Fitting a minibinder to a Tyr recombinase domain

The site on this target, a Tyr recombinase domain-containing protein from Pseudomonadota, posed a problem of mixed chemistry. Nonpolar helical side chains lay alongside charged ones, and beyond them were polar strands and an acidic loop. A binder had to cover the greasy surface without burying polar groups unpaired.

Target sequence: MLCPAVDTYVRRLSQTRSWYRIERRKSYIKPHELANWYSAVNNLENHILRDYLLLIIFTGLRRQEAATLKWQQVDLEGKTIHILQTKNHETHTLPLSDFLCDLLIARKENRINDYVFPGTGAAGHIIEPRKQMAQVTKATGIEFTVHDLRRTFITIAESLDIPAYALKRLMNHKMTNDVTAGYIIVDVERLRKPMQLITNYILKCVGVVKSADVIEIQPMEKV

Starting binder, 63 residues in three helices: DEEALREVQRILNSFSPSQVRAIIRTLRFMLARHPGNRELQQFYRLIVRLAEEDPRLARWLAE

All structures and outcomes here were computed, and none was tested by experiment. Each trial mutated the working design, meaning the best binder up to that point. Target residues are identified as such, and all others belong to the binder.

1. The first trial tagged the binder with F15W/F29K. F15, in the loop after helix 1, had packed against target V186, E189 and R190, and F29, in helix 2, against target V74, D75 and H82. The variant was predicted to bind far less readily, and no reliable complex emerged. Tryptophan may have been too large for its niche, or lysine a poor substitute for a nonpolar packing surface; the two effects could not be separated.

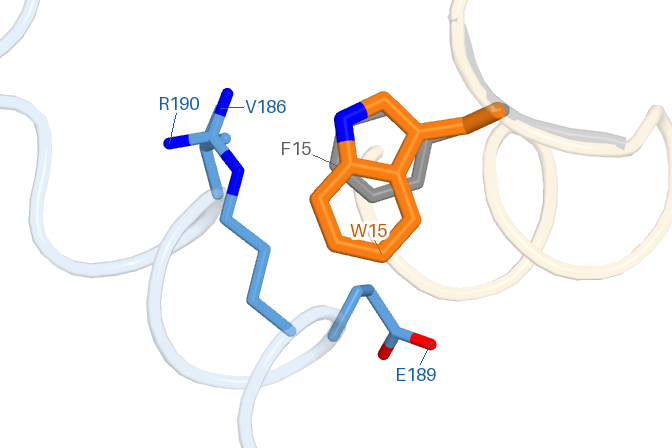
F15W laid onto the earlier design's pose near target V186, E189 and R190, with the old side chain gray, the new one orange and target residues blue. Each close-up shows one of several predicted models, with close polar atoms joined by dashes; the description keeps to bonds found in a majority of the models.

2. The binder was changed by Q19Y/R25D/F43Y. In helix 2, Q19 had grazed target E189, and R25 had formed salt bridges with target D75 and E77. F43, in helix 3, had rested on target Y183. What followed for predicted binding was severe impairment, with no dependable placement on the target. Losing the arginine's pairing with the acidic loop was a plausible cause, though either tyrosine could have contributed.

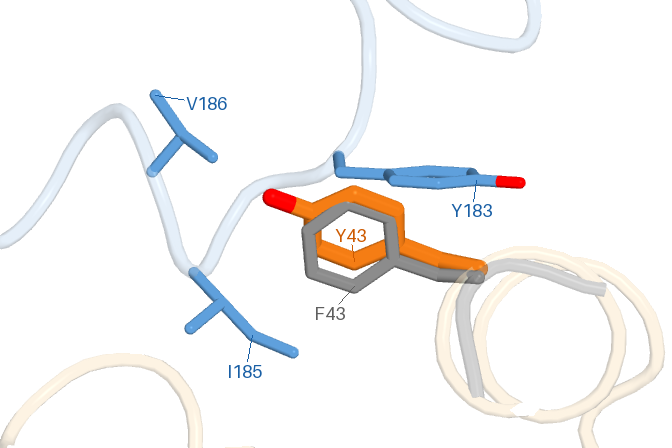
F43Y laid onto the earlier design's pose, with target Y183, I185 and V186.

3. F29M/M30A/F43Y altered three packing residues. F29 had lain against target V74, D75 and H82, its neighbor M30 against target H82, T91 and I185, and F43 against target Y183. The modelled variant probably bound much less strongly, and its position on the target was uncertain. Alanine at 30 offered neither reach nor a polar group, and tyrosine at 43 added a hydroxyl needing a partner, but neither was shown to be responsible.

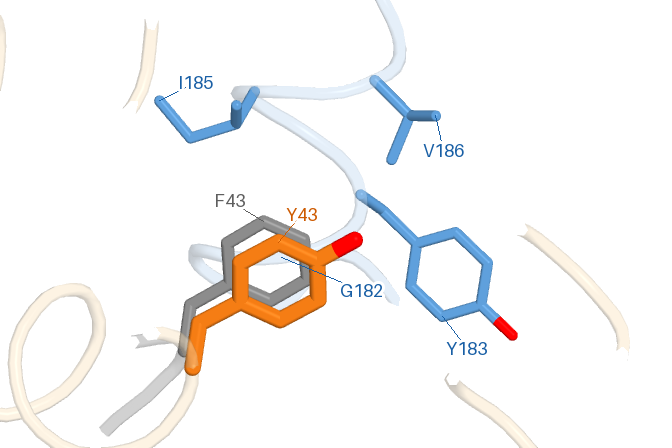
F43Y with target G182, Y183, I185 and V186.

4. In I11L/R25T/Q42W, I11 of helix 1 had touched target V186, R25 had paired with target D75 and E77, and Q42 of helix 3 had made no lasting contact. For this binder, predicted association was strongly disfavored relative to the working design, and no convincing arrangement was found. Threonine could not reproduce the arginine's charged contacts, which may have mattered, although the other mutations remained possible causes.

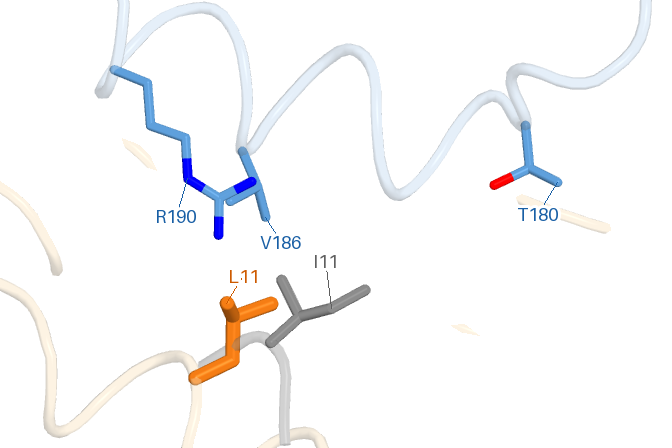
I11L with target T180, V186 and R190.

5. The next change was V8Q/F43Y. V8, in helix 1, had no persistent contact with the target, whereas F43 had packed on target Y183. The computed outcome was a steep decline, again without a trustworthy complex. F43Y had now appeared in three poorly scoring variants, suggesting that a hydroxyl was unwelcome there. Glutamine at 8 might instead have disturbed the binder's own fold.

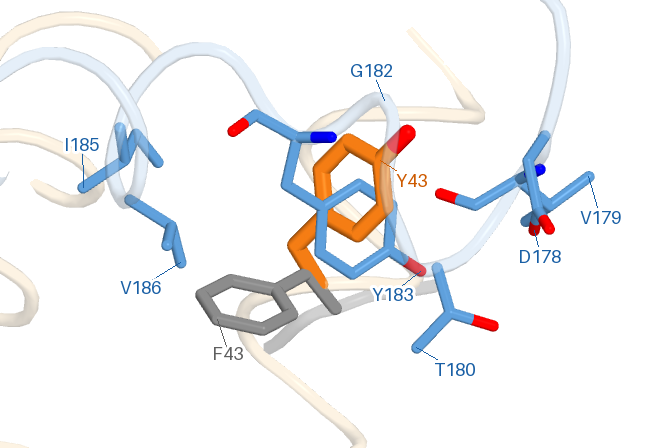
F43Y laid onto the earlier design's pose, with target residues including G182, Y183, I185 and V186.

6. This trial introduced R25K/E39Y. R25 had bridged target D75 and E77, while E39, in helix 3, had only brushed target G182. The variant was expected to bind far less readily and could not be placed with confidence. Lysine preserved the positive charge but lacked arginine's broad, flat guanidinium group, which can engage carboxylates over a wider span. The bulk of Y39 was an alternative explanation.

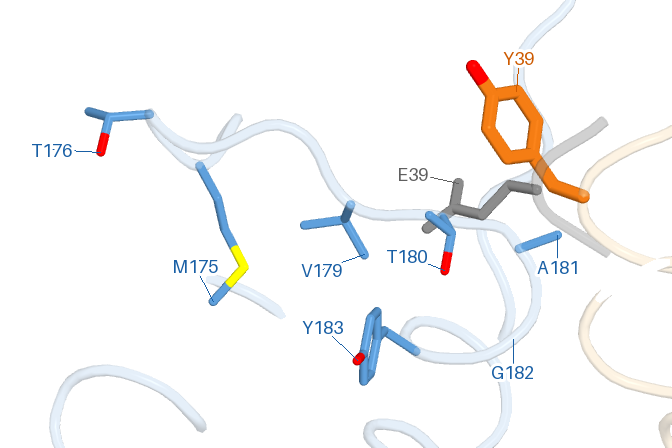
E39Y with target residues including T180, A181, G182 and Y183.

7. The binder was changed by R25K/F43L, at the arginine facing target D75 and E77 and the ring resting on target Y183. Predicted binding was greatly impaired, and no credible complex formed. Both mutations were conservative, so charge at 25 and hydrophobicity at 43 were apparently not enough together. The shape of one or both original side chains probably mattered.

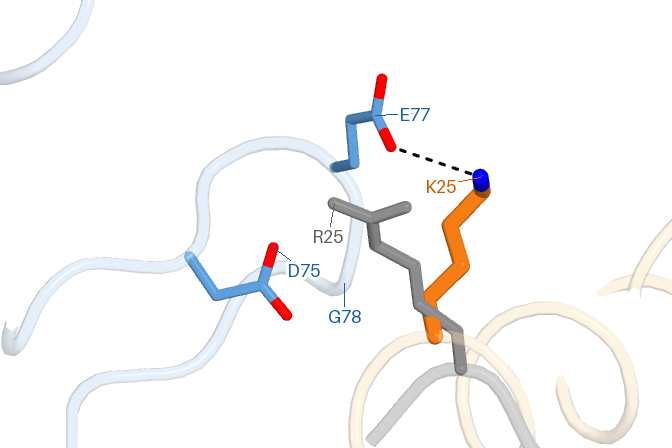
R25K with target D75, E77 and G78.

8. V8T/L46F replaced residues in helices 1 and 3, neither of which had steadily touched the target. In the model, the variant probably bound more strongly, and it became the working design. T8 and F46 made no steady target contact either, so the contacts did not explain the gain. An adjustment of the binder's helix packing was one possibility.

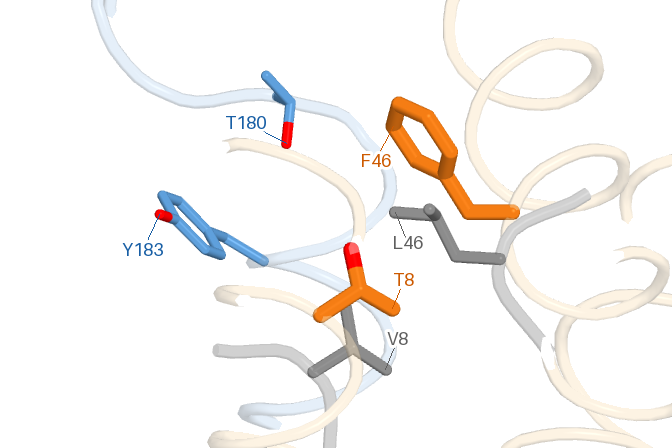
V8T and L46F with target T180 and Y183.

9. M30S/R33L changed successive turns of helix 2. M30 had packed on target H82, T91 and I185, and R33 had hydrogen-bonded to the backbone of target Q72. Predicted association was strongly favored over the working design, and both mutations were carried forward. S30 hydrogen-bonded to target H82, while L33 packed against target H82 and Q72. F29 also reached target Q72, although L27 lost touch with target I185. The pair seemed to suit the histidine, supplying a small polar partner for its ring nitrogen and nonpolar cover beside it. Neither mutation could be credited alone.

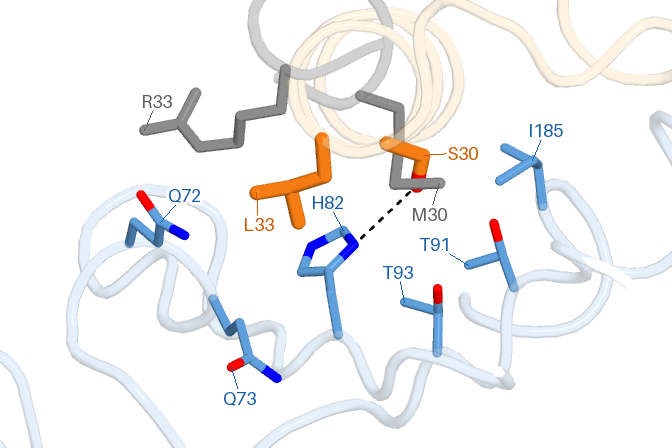
M30S and R33L with target residues including Q72, H82, T91 and I185.

10. The next change was I11M/E39G. In the working design, I11 packed on target Y183 and V186, and E39 on target A181. The computed outcome was essentially no change, and the variant was not adopted. M11 kept the isoleucine's partners, while G39 scarcely reached target A181. Methionine appeared an adequate substitute and the glutamate contact dispensable, unless opposing effects had cancelled.

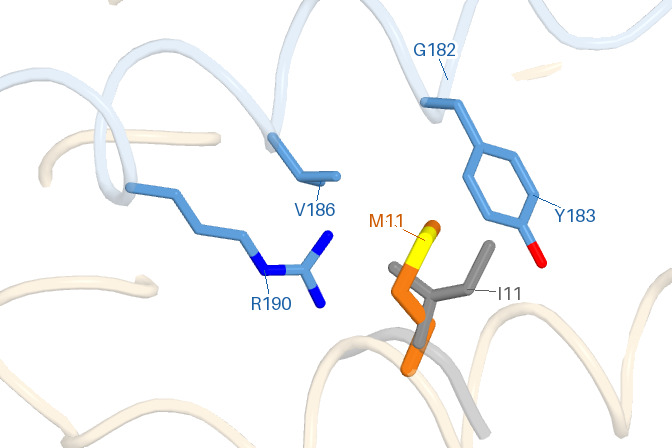
I11M with target G182, Y183, V186 and R190.

11. The binder next received A22R/L40Y. A22, in helix 2, had lightly touched target E189, and L40, in helix 3, had packed on target I185. The variant was predicted to bind less readily and was set aside. R22 formed a salt bridge with target E189 but also approached the like charge of target R192. Y40 retained target I185 and hydrogen-bonded to target T91. Other packing contacts appeared, yet S30 lost its bond to target H82, and L33 left target Q72. Charge repulsion or the displaced contacts may have outweighed the additions.

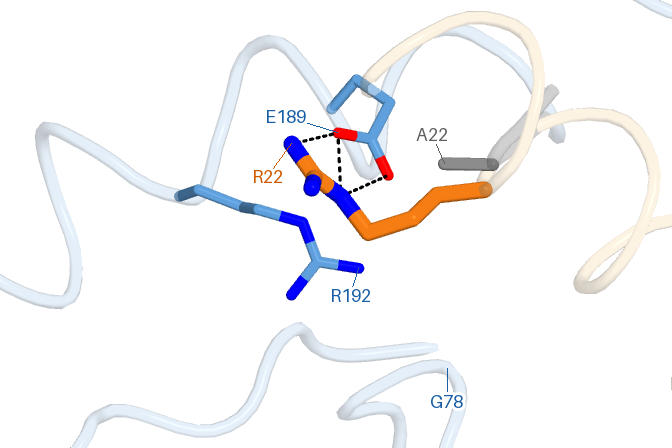
A22R with target G78, E189 and R192.

12. The binder was changed by S14E/F29M. S14, in helix 1, had just reached target R190, and F29 had spread across target Q72, Q73, V74, D75 and H82. There was no appreciable net effect on predicted binding, so the working design stood. E14 made a salt bridge with target R190, and M29 kept the ring's partners except target Q72. An exposed ion pair often earns little because both charges are already well hydrated; alternatively, a gain there offset slightly reduced packing.

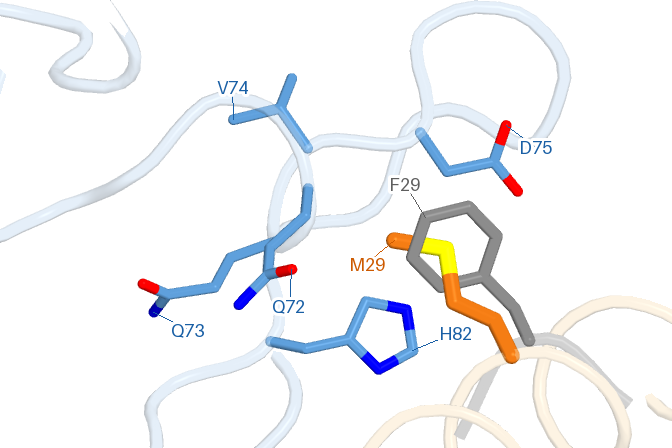
F29M with target Q72, Q73, V74, D75 and H82.

13. In L5V/I11M/H34V, L5 of helix 1 had no regular target contact, I11 had packed on target Y183 and V186, and H34, in the loop after helix 2, on target L84 and T91. The modelled variant probably bound more strongly and became the working design. V5 still made no steady contact, M11 extended its packing to target G182, and V34 lay against target H89 and T91. L33 now touched target L84, and S14 hydrogen-bonded to target R190. Since I11M had brought no net gain in trial 10, a closer fit of the smaller valine against the strands was an attractive explanation, though unproven.

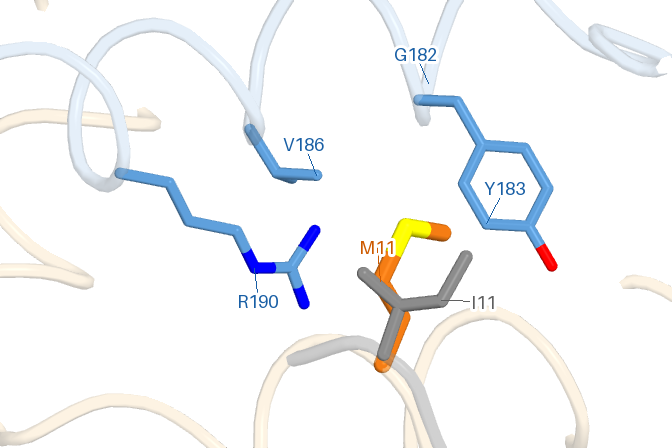
I11M with target G182, Y183, V186 and R190.

14. F29M/L40Y replaced the ring lying on target Q72, Q73, D75 and H82 and the leucine lying on target A181 and I185. Predicted association was disfavored relative to the working design, which was retained. M29 lost target Q72, and Y40 gave up target A181 while hydrogen-bonding to target T91, including its backbone. S30 switched its hydrogen bond from target H82 to target T91, and S14 released target R190. L40Y had also accompanied the loss of the histidine bond in trial 11, suggesting that the larger side chain shifted the fit along the strands.

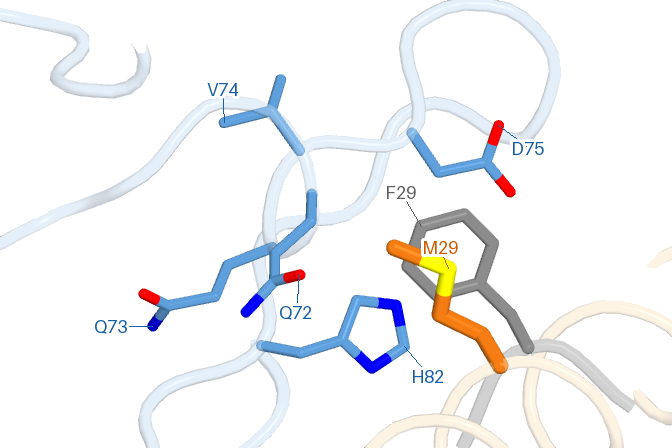
F29M with target Q72, Q73, V74, D75 and H82.

15. The change Q19E/A22R involved two helix 2 residues beside target E189, which Q19 had grazed and A22 had packed against. The computed outcome was a decline, and the mutations were dropped. E19 still only skimmed target E189, while R22 again paired with it at the price of nearing target R192. T8 replaced E7 as the hydrogen-bond partner of target Y183, and the bond from S30 to target H82 disappeared. As in trial 11, the mixed charges around position 22 seemed to suit arginine poorly, although E19 may have added repulsion of its own.

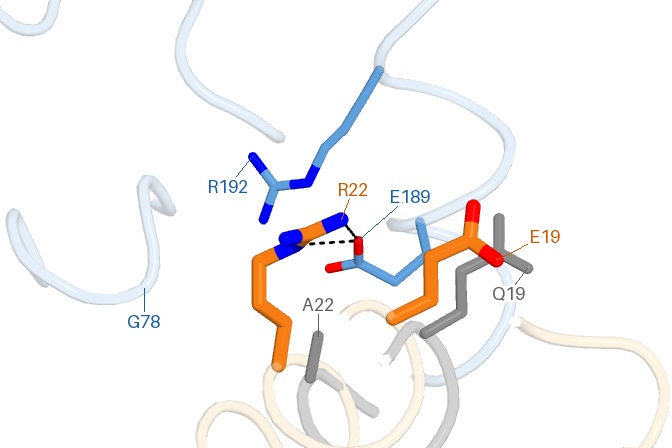
A22R and Q19E with target G78, E189 and R192.

The best design overall came from trial 13 and carried L5V/V8T/I11M/M30S/R33L/H34V/L46F. Its interface was modelled with confidence, and it was predicted to bind far better than the starting binder.

Final sequence: DEEAVRETQRMLNSFSPSQVRAIIRTLRFSLALVPGNRELQQFYRFIVRLAEEDPRLARWLAE

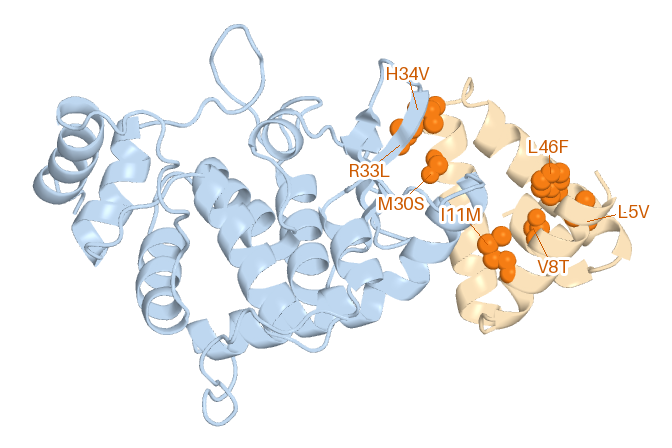
The whole final complex, with the target pale blue, the binder pale orange and side chains that differ from the start as orange spheres.

The predictions favored nonpolar cover for the target's helical surface from A181 to V186, supplied by methionine or isoleucine at 11, F15, I23, T26, L40 and F43. At its edges, E7 and S14 offered hydrogen bonds to target Y183 and R190. Arginine was preferred at 25, facing target D75 and E77. Around target H82, the favored combination was phenylalanine at 29, with methionine tolerated in one setting, a small hydrogen-bonding serine at 30 and leucine at 33. A compact V34 lay against target H89 and T91, with N37 bonding to the backbone of target H89.

The predictions disfavored variants that replaced R25 or F43, even conservatively, or that placed tyrosine at 40 or arginine at 22, although none of these mutations was tried alone. Added salt bridges and hydrogen bonds did not ensure a predicted gain, particularly when they came with a nearby like charge or the loss of the serine's bond to target H82.